# Substitutions in a minibinder against a PaaI family thioesterase

The target is a bacterial PaaI family thioesterase.

Target sequence: MMDAAIPPGFEPLFRSSPFLDLLGPLYSRRDEEGGLVIAARIQQKHCNLRGTAHGGLLCTLADVALGYSTAFSQEPPLAMATVNLSLDFCGAARLGDLVEVRTAIHKIGQRLAFASADLSSSGHPVALASAVFHIP

Starting binder sequence: SAEARAADIEIIEEVVESMGRAWARFRKKAGNYTPEAVEAFKRRKLAQFVKVGDLLLSGEIEKIVAQQ

The predicted pose of the binder on its target:
């Protein structure tokens, strides 16, 4: 049932980890403004018993998107740590949906960086995320 | 210092306004926008981000990050 094909316009996420491999495959693209977009197809392993993606899975996708977009906005990448991550949900992601996380950087200061992301599931709004990162 | 805190707050207020605009656009797409919801969002983010700034000024952020 799960489509192995890469969603149109996407490529495999350029960086992974054992945890992200467990949740993957993950994909990325750039939007028209150059912002990072992360995507995942919702599989059974992501879902609660009602067939919708766990909120924690969506939090992880947001964290990856916000962190990667902010850290890799420059070369060399920023060394930083998440000190606040918030999601405000208004919809659900269901089995088979493509969840896309579109990011925006609001500010990269000397000590703190601020970013937000909107999450959609097959075109329907799901959540808005925000994050604060500490830059040591 | 009071000056460092004041400078942080100005930056945070600017960020919160920018995020408020993003929130408004998102809520309009979701079909559940109200001006009151956007203002509540902005108040909440301001409080959250000021707290992060205060923890940084006190040195608590460095302690938390070092334990990651």
């Amino acid at each position: 049932m799960m489509d192995a094909a890469i969603p149109p316009g996407f490529e495999p996420l350029f960086r992974s980890s054992p945890f992200l491999d467990l949740l993957g495959p993950l994909y990325s693209r750039r939007d028209e403004e150059g912002g990072l977009v992360i995507a995942a197809r919702i599989q059974q392993k992501h879902c609660n018993l009602r067939g919708t993606a766990h909120g924690g899975l969506l939090c992880t996708l947001a964290d990856v998107a916000l962190g990667y977009s902010t850290a890799f906005s420059q070369e060399p990448p920023l060394a930083m740590a998440t000190v606040n991550l918030s999601l405000d949900f208004c919809g659900a992601a269901r089995l088979g949906d493509l969840v896309e996380v579109r990011t925006a950087i609001h500010k990269i200061g000397q000590r703190l960086a601020f970013a937000s992301a909107d999450l959609s599931s097959s075109g329907h709004p799901v959540a808005l995320a925000s994050a604060v990162f500490h830059i040591p | 210092s009071a000056e460092a805190r004041a400078a942080d707050i100005e930056i945070i207020e600017e960020v919160v306004e920018s995020m408020g605009r993003a929130w408004a656009r998102f809520r309009k797409k979701a079909g559940n926008y109200t001006p009151e919801a956007v203002e509540a969002f902005k108040r909440r983010k301001l409080a959250q981000f000021v707290k992060v700034g205060d923890l940084l000024l006190s040195g608590e952020i460095e302690k938390i990050v070092a334990q990651q």

Every structure described here, and every judgement that a substitution strengthens, weakens or preserves binding, is computed rather than measured.

1. The substitution F49D, in the binder's second helix, is predicted to match the starting design. F49 rests against the target's F114 and V132, and the aspartate retains only F114. Elsewhere, binder V52 reaches target V83 while binder F41 leaves target L128. Placing a charge beside nonpolar side chains is usually costly, so the tolerance suggests that this ring contributes less than its contacts imply. F49 is retained.

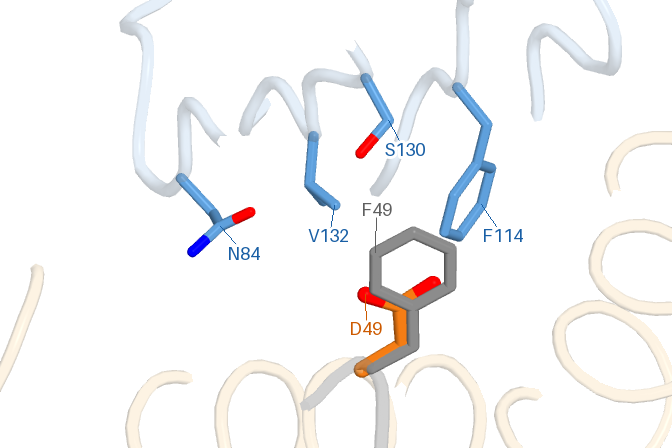
F49D, with the old side chain in gray, the new one in orange, and target residues N84, F114, S130 and V132 in blue. These views use one predicted model apiece and draw its polar contacts as dashes; a bond that most other predictions lack is treated as absent in the text.

2. Against the target, the V52I variant is predicted to perform better than the starting design. The valine, also in the second helix, meets only target L112. Isoleucine keeps that contact and extends to V83, N84 and V132. Its extra carbon probably fills space over the target's strands without altering the branched, nonpolar character of the position. This variant becomes the best design so far.

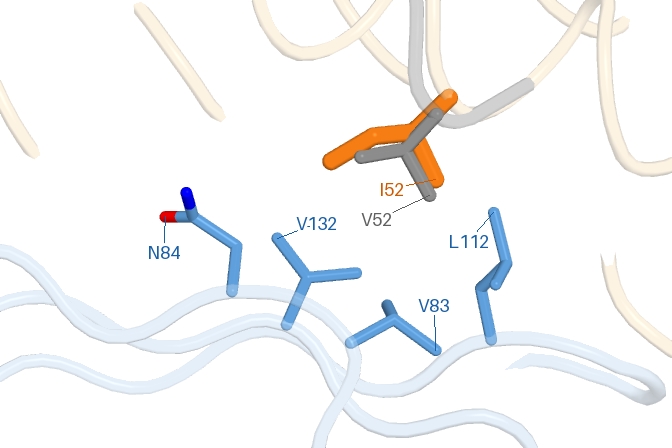
V52I beside target residues V83, N84, L112 and V132.

3. For F26L together with I52W, the computed verdict is a loss. In the first helix, leucine keeps the target's D118, P125 and L128 but gives up C90, V126 and A127, which the phenyl ring also covers. Tryptophan at binder position 52 holds target V83 and N84 but loses L112 and V132. One side chain may be too small and the other too bulky, although their effects cannot be separated. Neither is kept.

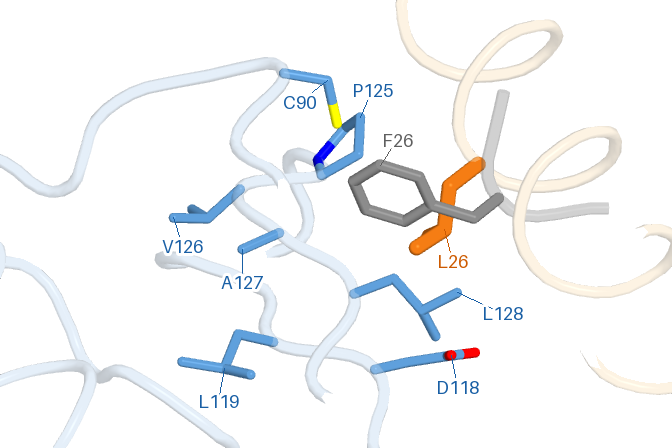
F26L with target residues including C90, D118 and P125 to L128.

4. The interaction made by the Q48R variant is predicted to keep the strength of the best design so far. This second-helix glutamine only grazes the target's N84 and S86, and arginine merely brushes N84. Binder W23 gains a contact with target D88, to no evident benefit. Position 48 appears peripheral, and the glutamine stays.

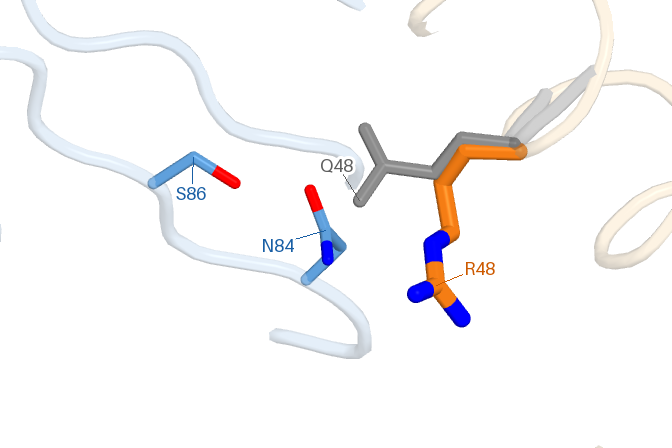
Q48R near target residues N84 and S86.

5. The pair A30G and I61V is predicted to underperform the best design so far by a wide margin. Glycine in the first helix all but loses the alanine's contact with target P125. In the third helix, valine makes no lasting contact where isoleucine meets target V83 and H134, and binder I52 and E62 also part from target L112 and H134, respectively. Lost nonpolar packing is a plausible cause, as is glycine's tendency to loosen helices, but neither substitution is tested alone. Both are dropped.

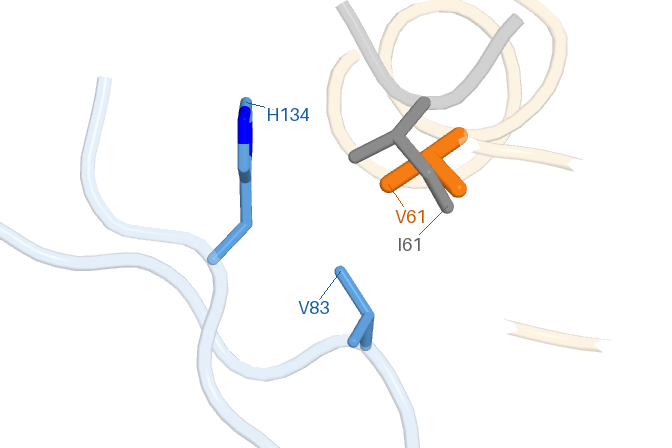
I61V with target residues V83 and H134.

6. Against the target, the V65Y variant is expected to perform worse than the best design so far. The third-helix valine lies against target A81 and H134. Tyrosine keeps A81, adds V83 and forms a hydrogen bond to the backbone of T82, but it leaves H134, and binder I61 loses its own contact with V83. The large ring may displace packing that is worth more than the new bond. V65 remains.

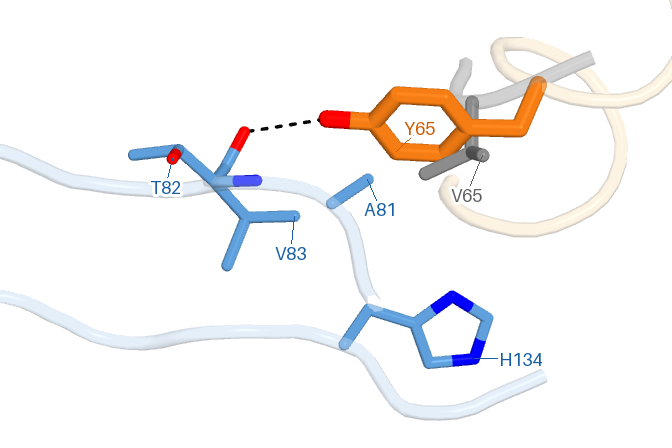
V65Y among target residues A81, T82, V83 and H134.

7. For I61L, the computed verdict is a gain. Both isomers sit against the target's V83 and H134, so the contacts alone do not explain the difference. Leucine branches farther from the backbone and generally suits a helix better, which may let it settle more comfortably on the same patch. I61L is carried forward with V52I.

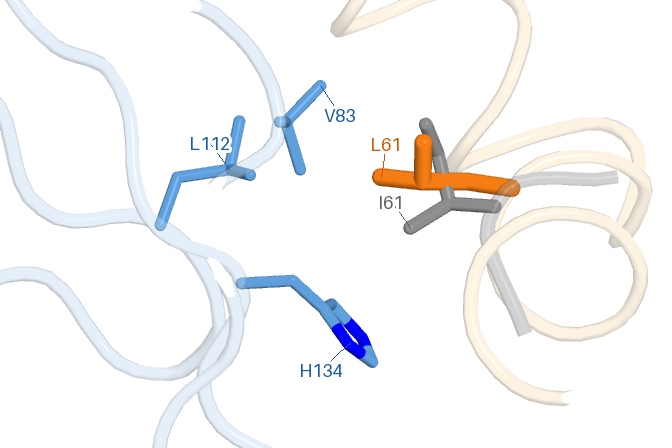
I61L beside target residues V83, L112 and H134.

8. The modelled interaction of the K29E variant loses strength against the best design so far. Either side chain at this first-helix position only skims target P125, and the variant even gains a salt bridge from binder R25 to target D118. The contacts therefore offer no clear cause, though a negative charge may be unwelcome in the neighbourhood of the acidic D118. The lysine is kept.

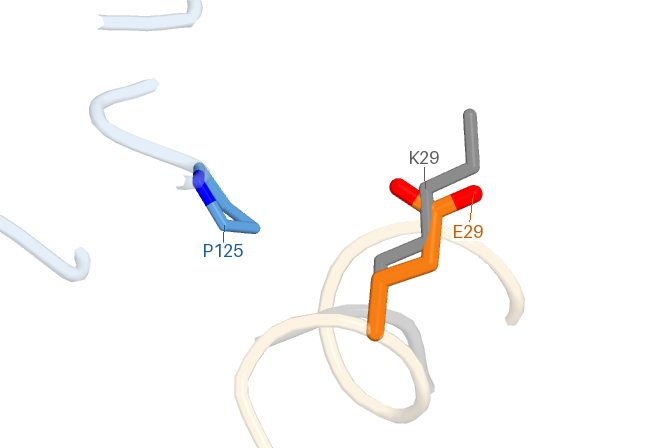
K29E with target residue P125.

9. Together, A30I and F49Y are predicted to match the best design so far. Isoleucine adds target C90 to the alanine's contact with P125, and binder K29 also settles against P125. Tyrosine meets target F114 and V132 just as phenylalanine does. Both sites seem to have room for a larger residue, although opposing effects could be cancelling. Neither substitution is adopted.

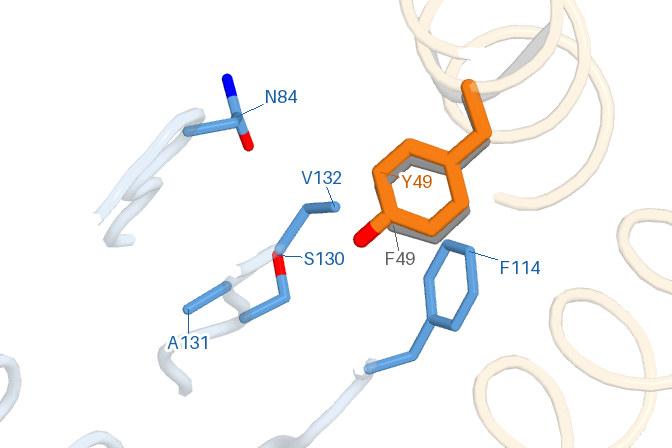
F49Y with target residues N84, F114, S130, A131 and V132.

10. Against the target, the L61Q variant is predicted to fare worse than the best design so far. Where leucine packs against target V83 and H134, glutamine scarcely reaches V83. The second helix is affected too: binder I52 and L56 both lose target L112, and L56 exchanges R111 for H134. A polar amide is probably a poor replacement for the hydrocarbon that fills this site, and L61 stays.

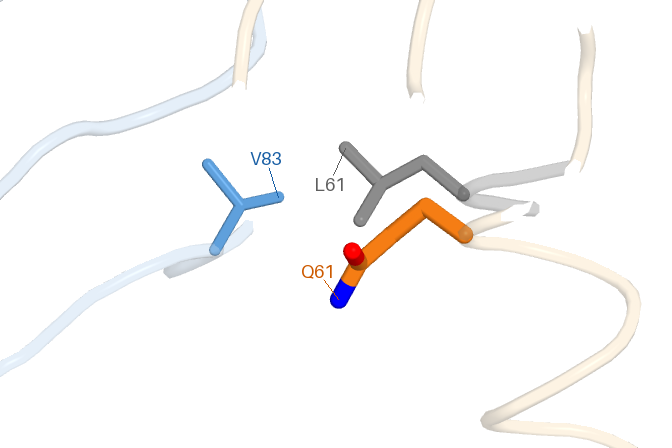
L61Q near target residue V83, with the old binder superimposed on the new pose.

11. For V15L, the computed verdict is a large loss. The first-helix valine contacts target K107 and F114, whereas leucine retains only F114. Farther along that helix, S18 and M19 both lose target H106, including the serine's hydrogen bond. New contacts, among them a salt bridge from binder K45 to target D88, do not compensate. The longer side chain may push the helix away from the strand bearing H106 and K107. V15 is retained.

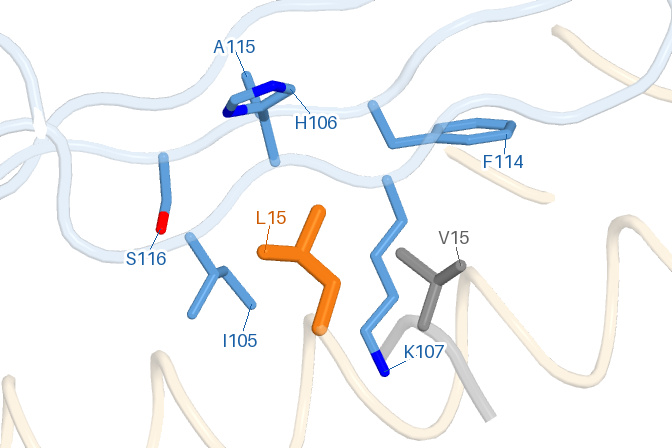
V15L with target residues I105 to K107 and F114 to S116.

12. The interaction made by the I11Q variant is expected to be about as strong as that of the best design so far. Isoleucine and glutamine both lie against target K107, with no change in contacts elsewhere. This first-helix position apparently does not require a nonpolar side chain. With no advantage to the substitution, I11 stays.

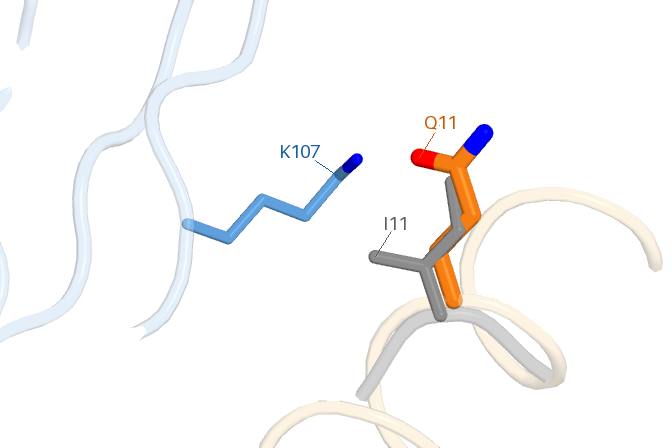
I11Q beside target residue K107.

13. The combination of I12L and E62D is predicted to stand level with the best design so far. In the first helix, leucine turns a glancing contact with target F114 into a firm one. In the third, aspartate forms a salt bridge with target R111 and a hydrogen bond to H134, both of which the glutamate only brushes. Binder I11 meanwhile loses target K107. The added polar bonds may do little more than repay the cost of shedding water. Neither substitution is kept.

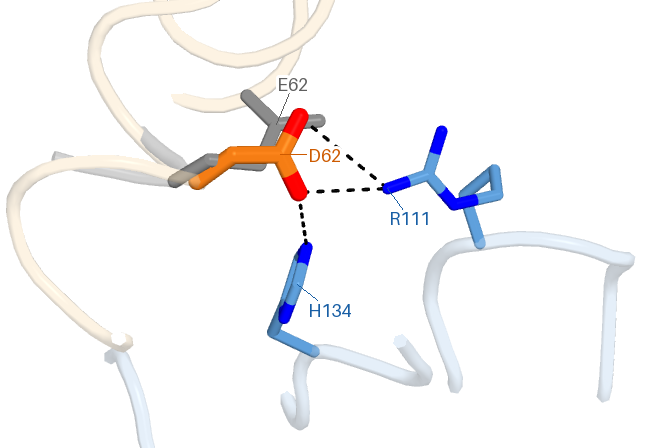
E62D with target residues R111 and H134.

14. Against the target, the K45L variant is predicted to perform far worse than the best design so far. From the second helix, lysine donates hydrogen bonds to the target's S86 and S130. Leucine, shorter and without an amino group, makes no stable contact, and the binder adopts a different pose. This suggests that the bonds to the serines help fix the binder's position on the strands. K45 remains.

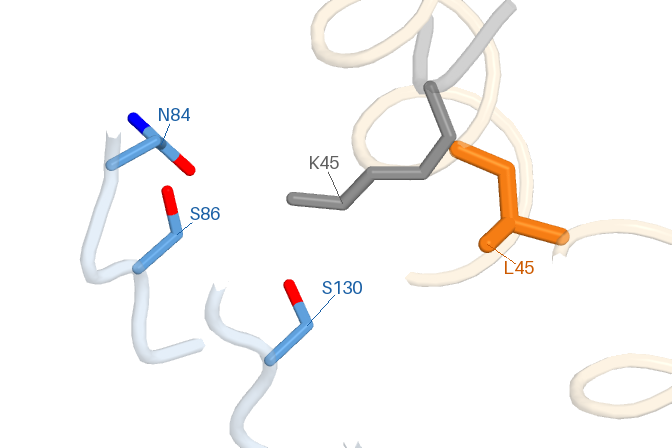
K45L with target residues N84, S86 and S130.

15. For V15N with K45Y, the computed verdict is a large loss. Asparagine keeps target F114 but loses K107. Tyrosine gives up the hydrogen bonds to target S86 and S130 for slight contact with F114 and S130, while binder M19 trades target F114 and A115 for S116. Both positions are sensitive when changed singly to leucine, so either substitution could be responsible. Both are discarded.

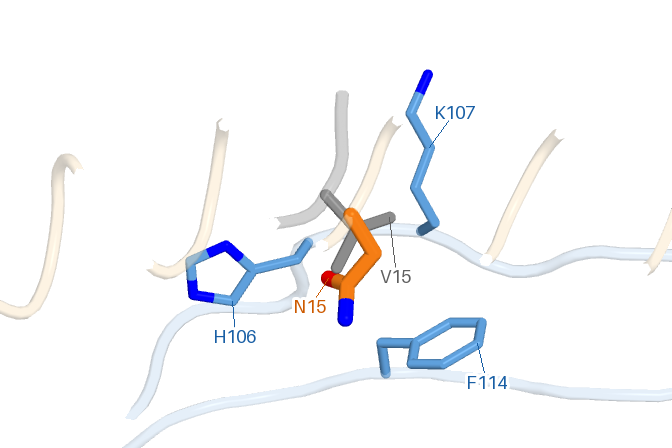
V15N beside target residues H106, K107 and F114.

16. The modelled interaction of the variant carrying W23Y and Q48E gains strength over the best design so far. In the first helix, tyrosine meets target D88 and L128, as tryptophan does. Glutamate only grazes target N84, and binder I11 loses target K107. These contacts do not account for the improvement, which cannot be assigned to either substitution alone. Both are carried forward.

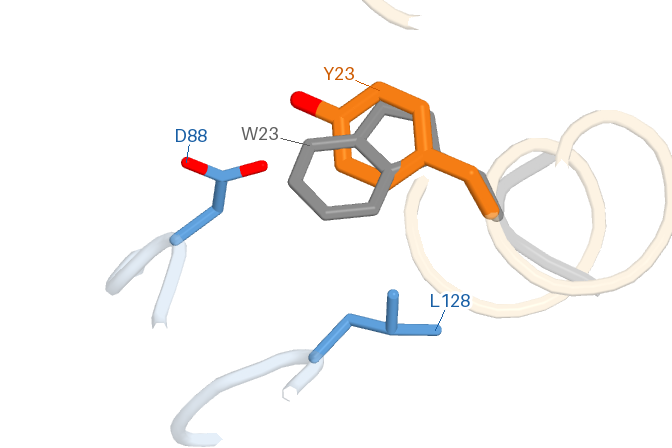
W23Y with target residues D88 and L128.

The best design overall carries W23Y, Q48E, V52I and I61L. It is predicted to bind far better than the starting design, and its interface is modelled with confidence.

Final binder sequence: SAEARAADIEIIEEVVESMGRAYARFRKKAGNYTPEAVEAFKRRKLAEFVKIGDLLLSGELEKIVAQQ

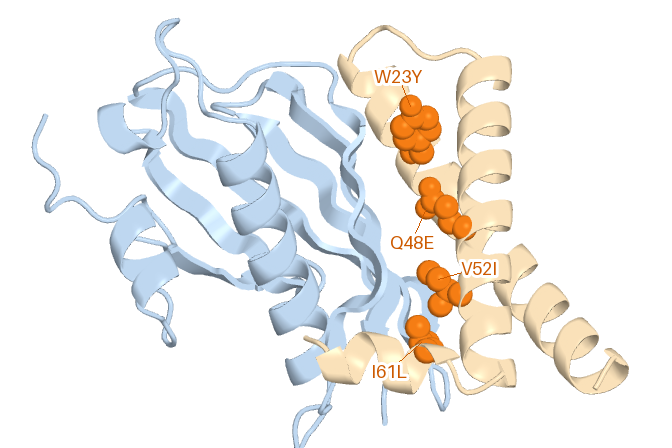
The whole final complex, with the target in pale blue, the binder in pale orange and the side chains that differ from the start as orange spheres.

The predictions favor a binder that covers the target's strands with closely fitted nonpolar side chains around a polar anchor. That anchor appears to be binder K45, whose long, charged side chain reaches target S86 and S130. On the binder's first helix, they favor a compact valine at position 15, against target K107 and F114, with S18 and M19 free to meet target H106. On the other helices, they favor medium-sized aliphatic residues: isoleucine at 52 over target V83, L112 and V132, leucine at 61 against V83 and H134, and valine at 65 against A81 and H134. Lysine is preferred to glutamate at binder position 29, where it forms a salt bridge with target D118 in the final model. Support for the binder's aromatic Y23 and F26, both against target L128, and for E48 comes only from paired substitutions.

Binder positions 11, 48 and 49 tolerate quite different side chains, and positions 12 and 62 accept conservative substitutions made together. The predictions disfavor replacing K45, enlarging V15 or V65, placing a polar residue at 61 and reversing the charge at 29. They also disfavor trimming positions 30 and 61 together, or combining a smaller residue at 26 with a bulky one at 52. On this surface, an added hydrogen bond or salt bridge does not by itself signal better predicted binding, particularly when existing packing is lost alongside it.